The binder covered a largely helical surface of the target, a group-specific protein from Bacillaceae, where nonpolar side chains lay among charged residues and neighboring loops. No binding was measured: the structures and the effects of all swaps were computed.

Target sequence: MYKKITPGVKISISRSISTAFEQYMKSIQWGENQADIVEFVANWKGYITSDASWYAKVDESVKEDPAFHKELAAKINQTIDKILNEKPTEEQMNLIELLQEQTNSEEYMYSCRAEARYIIEKLQEELEADDKKEAM

Starting design, a 78-residue minibinder: MSSPSAEERREELKRTFKSLPDEEDERAFELFTLMLRILFTDDPEERARLLAAASELADYSNPRIVRALERVKEIVSQ

Each candidate carried a swap in the binder and was compared with the current lead, initially the starting design.

## Candidate 1: F29L

F29, in the binder's second helix, lay against target K70, A73 and A74. Replacing it with leucine was predicted to be neutral, and the lead was unchanged. Leucine reached the same residues, suggesting that this shallow patch did not require a ring.

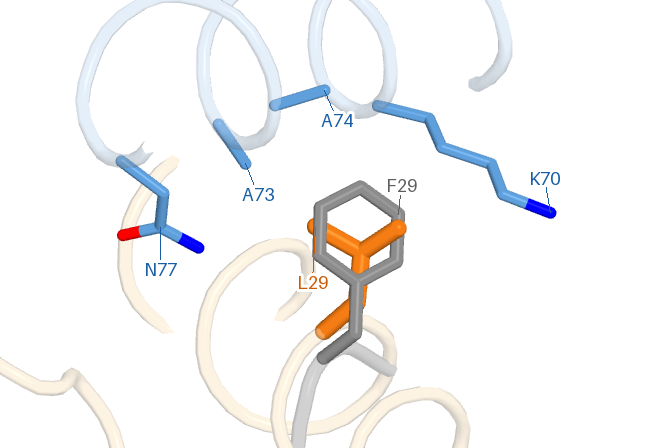
F29L near target K70, A73, A74 and N77, with the old side chain gray, the new one orange and target residues blue. These views use one predicted model apiece and draw its polar contacts as dashes; some don't hold up in repeat predictions, and the text doesn't count them.

## Candidate 2: R9Y

R9, in the first helix, formed salt bridges with target E32 and E115 and a hydrogen bond to the backbone of target W30. R9Y came out level in the prediction and was not kept. Tyrosine instead rested against target M109, Y110, S111 and E115, and this packing may have offset the lost polar bonds.

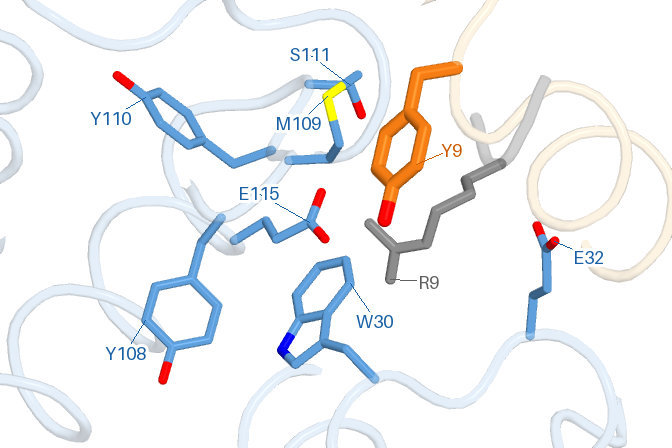
R9Y with target W30, E32, Y108 to S111, and E115.

## Candidate 3: P4Y

P4, in the binder's N-terminal loop, had no consistent contact with the target. Tyrosine there left predicted binding about the same and was not adopted. Its ring only grazed target M109, probably burying too little surface to matter.

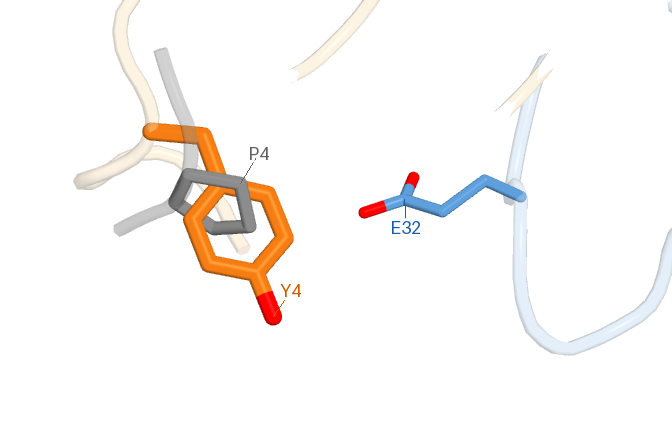
P4Y with target E32.

## Candidate 4: V72A

V72, in the fourth helix, rested against target V38. The alanine variant was a poorer predicted binder and was dropped. Alanine scarcely reached V38, and although binder L39 now touched that residue, this apparently did not replace the fit between the two valines.

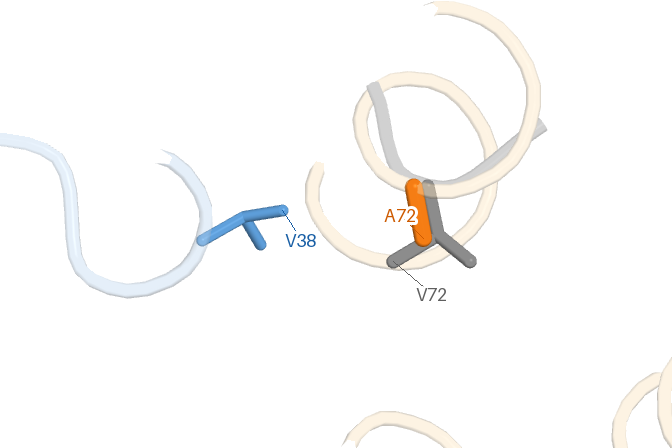
V72A with target V38.

## Candidate 5: R37L

R37, in the second helix, lay along target P66 and H69. R37L made no appreciable difference to the prediction, so arginine stayed. Leucine retained only the H69 contact, suggesting that neither the positive charge nor the reach to P66 contributed much.

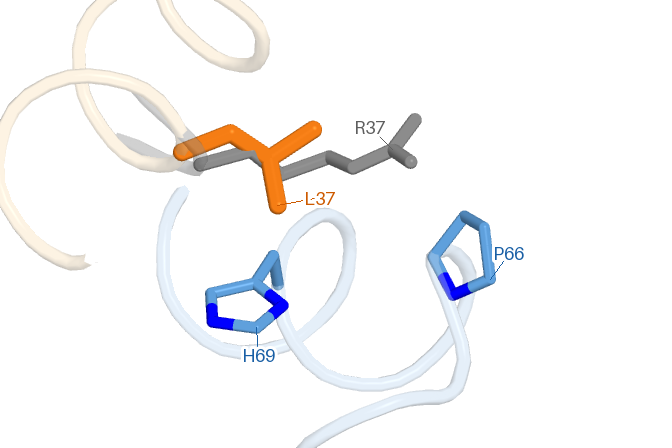
R37L with target P66 and H69.

## Candidate 6: L36F

L36, in the second helix, sat among target V41, L72, A73 and I76. With phenylalanine there, the candidate came out far behind in the prediction and was discarded. The ring also reached target W44 and H69, but binder F32 lost target I76 and binder F40 lost target H69. The larger side chain probably crowded a pocket that leucine already filled, displacing its neighbors.

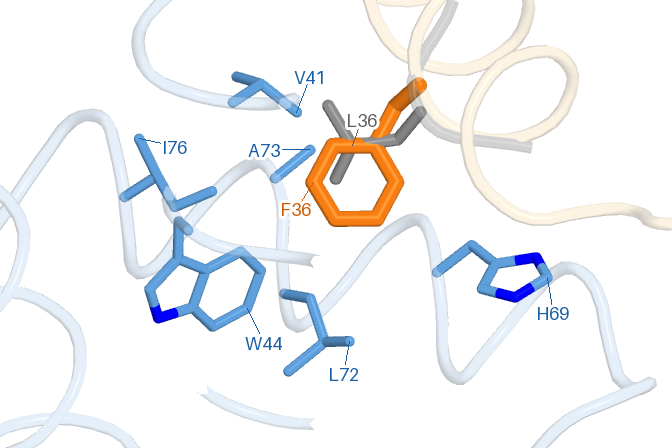
L36F with target V41, W44, H69, L72, A73 and I76.

## Candidate 7: F32V

F32, a helical turn from L36, contacted target I37, V41, A73 and I76. F32V was predicted to be strongly deleterious, and the lead stood. Valine managed only a glancing contact with A73. Though nonpolar, it was probably too short to fill the hydrophobic groove.

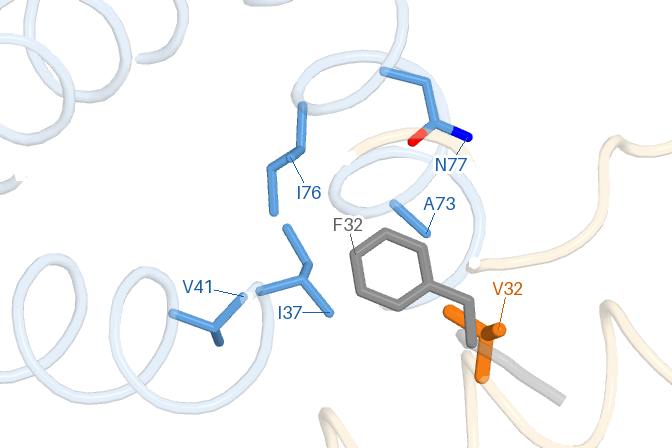
F32V with target I37, V41, A73, I76 and N77.

## Candidate 8: F17E

F17, in the first helix, was surrounded by target F21, M25, A35, I37 and I80. The glutamate variant finished about even with the lead in the prediction and was not kept. Glutamate made no lasting target contact, binder E12 and L13 both lost target E32, and L13 also lost target W30. The contacts did not explain why so much lost packing was tolerated.

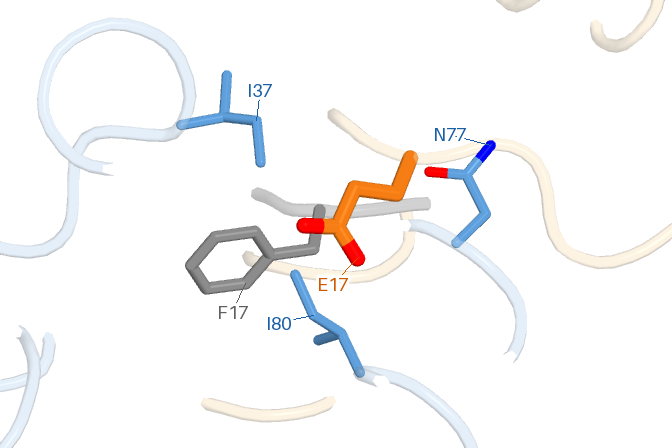
F17E with target I37, N77 and I80, the old binder superimposed on the new pose.

## Candidate 9: L39E

L39, in the second helix, touched target V41, and its backbone formed a hydrogen bond with target K45. L39E came out behind in the prediction and was set aside. Glutamate preserved both contacts and added target A42, while binder R71 gained a salt bridge with target D36. The likely cost was placing a charged group against nonpolar side chains, where it would be less well hydrated.

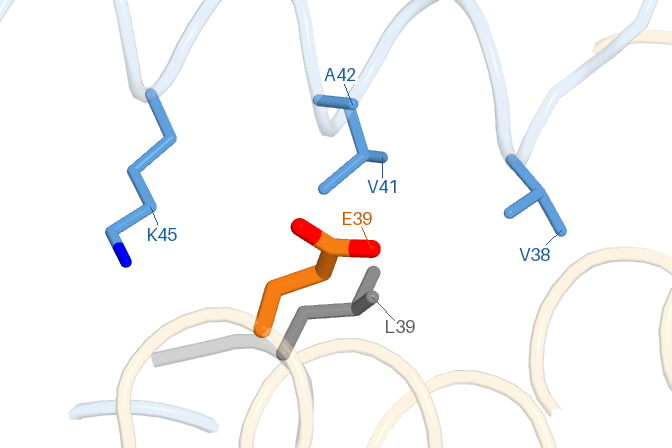
L39E with target V38, V41, A42 and K45.

## Candidate 10: L13M

L13, in the first helix, contacted target W30, E32 and L84. Methionine was predicted to be neutral and was not carried forward. It kept those partners and added target M25, while binder R10 lost its packing against target L84. The site appeared to suit either of these similarly sized nonpolar residues.

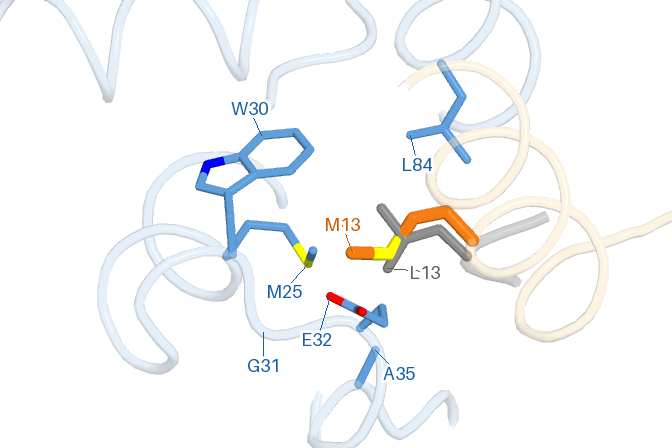
L13M with target M25, W30, G31, E32, A35 and L84.

## Candidate 11: L20W

L20, in the loop after the first helix, leaned on target I37. L20W was neither a better nor a poorer predicted binder, so leucine remained. Tryptophan likewise touched only I37, its extra bulk apparently finding nothing more to cover.

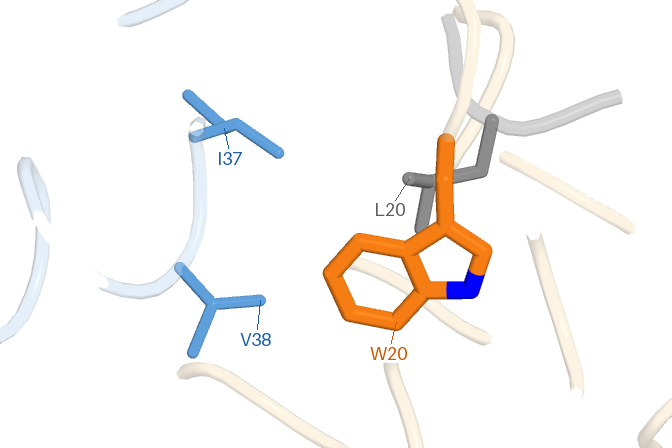
L20W with target I37 and V38.

## Candidate 12: R10H

R10, in the first helix, lay against target L84 and S111 and formed hydrogen bonds to the backbone of each. R10H came out ahead in the prediction and became the current lead. Histidine still touched both but kept only the bond to L84. Binder A6 gained contact with target M109 and a backbone hydrogen bond to target S111, while binder L13 lost target L84. The compact ring may have let the start of the helix settle closer to the target loop.

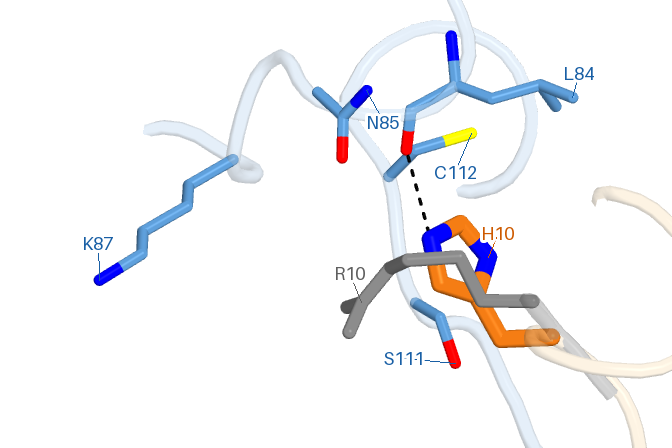
R10H with target L84, N85, K87, S111 and C112.

## Candidate 13: L39Y

Tyrosine was next placed at L39, which in the lead still touched target V41 and bonded through its backbone to target K45. The swap was predicted to be deleterious and was not retained. Tyrosine kept those contacts, reached target A42 and formed a hydrogen bond to the backbone of target V38, while binder M35 gained target V38 and V41. As with glutamate, added contacts did not help, suggesting that this site favored a wholly nonpolar side chain of moderate size.

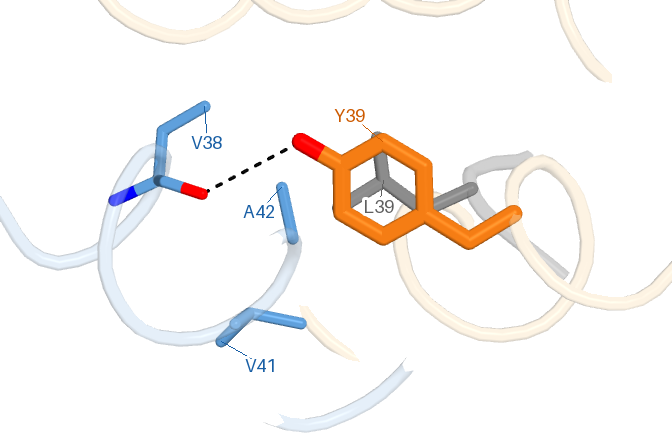
L39Y with target V38, V41 and A42.

## Candidate 14: K18L

K18, in the first helix, formed a hydrogen bond with target N77 and a salt bridge with target D81 in the current lead. The leucine variant was a better predicted binder and took over as lead, with H10 retained. Leucine gave up both polar bonds and settled against target I80 and D81. Covering the nonpolar I80 was probably worth more than bonds for which water could compete.

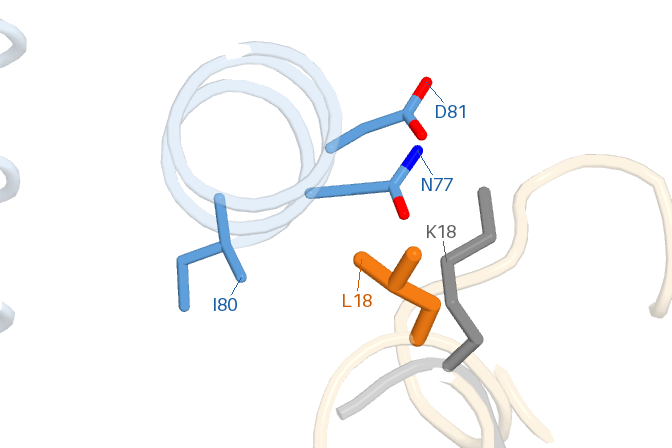
K18L with target N77, I80 and D81.

## Candidate 15: T33W

T33, in the second helix, contacted target H69 and K70. With tryptophan, the prediction was essentially unchanged, as was the lead. The new side chain added packing and a hydrogen bond at the backbone of target P66. Binder P21 bonded to target N77 and binder E23 reached target A74, while binder H10 lost its packing against target L84. The gains may have been too peripheral to matter.

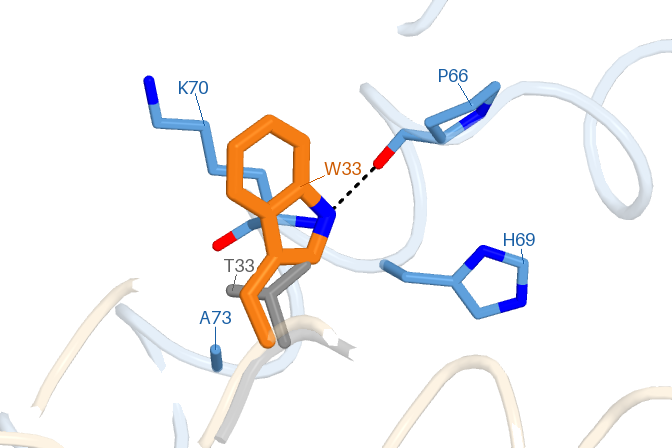
T33W with target P66, H69, K70 and A73.

## Candidate 16: I75V

I75, in the fourth helix, only brushed target V38, E39 and A42. Shortening it to valine was predicted to be neutral, and isoleucine stayed. Valine still skimmed V38 and A42, so there was probably little packing to lose.

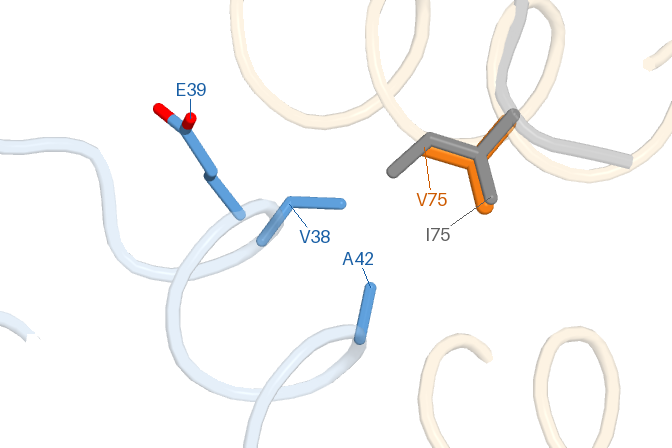
I75V with target V38, E39 and A42.

## Candidate 17: E12A

E12, in the first helix, lay against target E32. E12A drew level with the lead in the prediction and was not adopted. Alanine kept that contact, while binder H10 lost its packing against target L84. Removing a negative charge beside another brought no evident benefit, perhaps because the carboxylates could point apart.

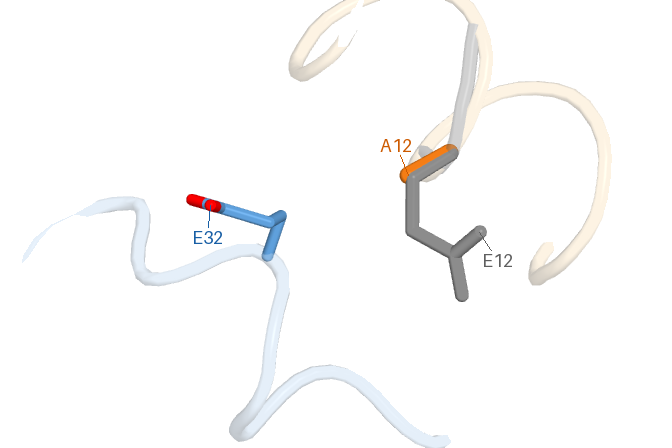
E12A with target E32.

## The resulting design and the target's preferences

The best design overall, R10H+K18L, was a far better predicted binder than the starting design, and its interface was modelled with confidence.

Final sequence: MSSPSAEERHEELKRTFLSLPDEEDERAFELFTLMLRILFTDDPEERARLLAAASELADYSNPRIVRALERVKEIVSQ

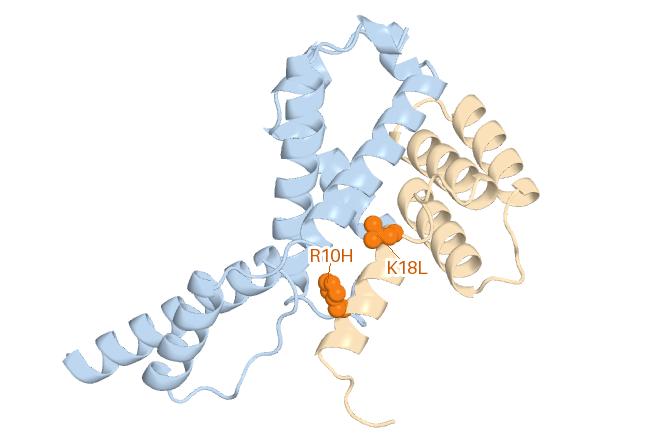
The whole final complex, with the target pale blue, the binder pale orange and the side chains changed by R10H+K18L as orange spheres.

The predictions favored a closely fitted nonpolar core on the binder's second helix: a large ring at position 32 and leucine at 36, together covering target I37, V41, L72, A73 and I76. Beside them, leucine at 39 and valine at 72 suited target V41 and V38, respectively. Binder F40 covered target W44, K45, I48, Y55 and H69, but was never varied. On the first helix, the predictions preferred histidine at 10, beside target L84 and S111, and leucine at 18, over target I80.

Binder positions 4, 9, 12, 13, 17, 20, 29, 33, 37 and 75 tolerated the swaps tried, although the unexplained result at 17 warranted caution. The predictions argued against shrinking 32 or 72, enlarging 36, or placing a charged or bulky polar-tipped residue at 39. On this surface, they favored side chains of fitting size and polarity over those that merely made more contacts.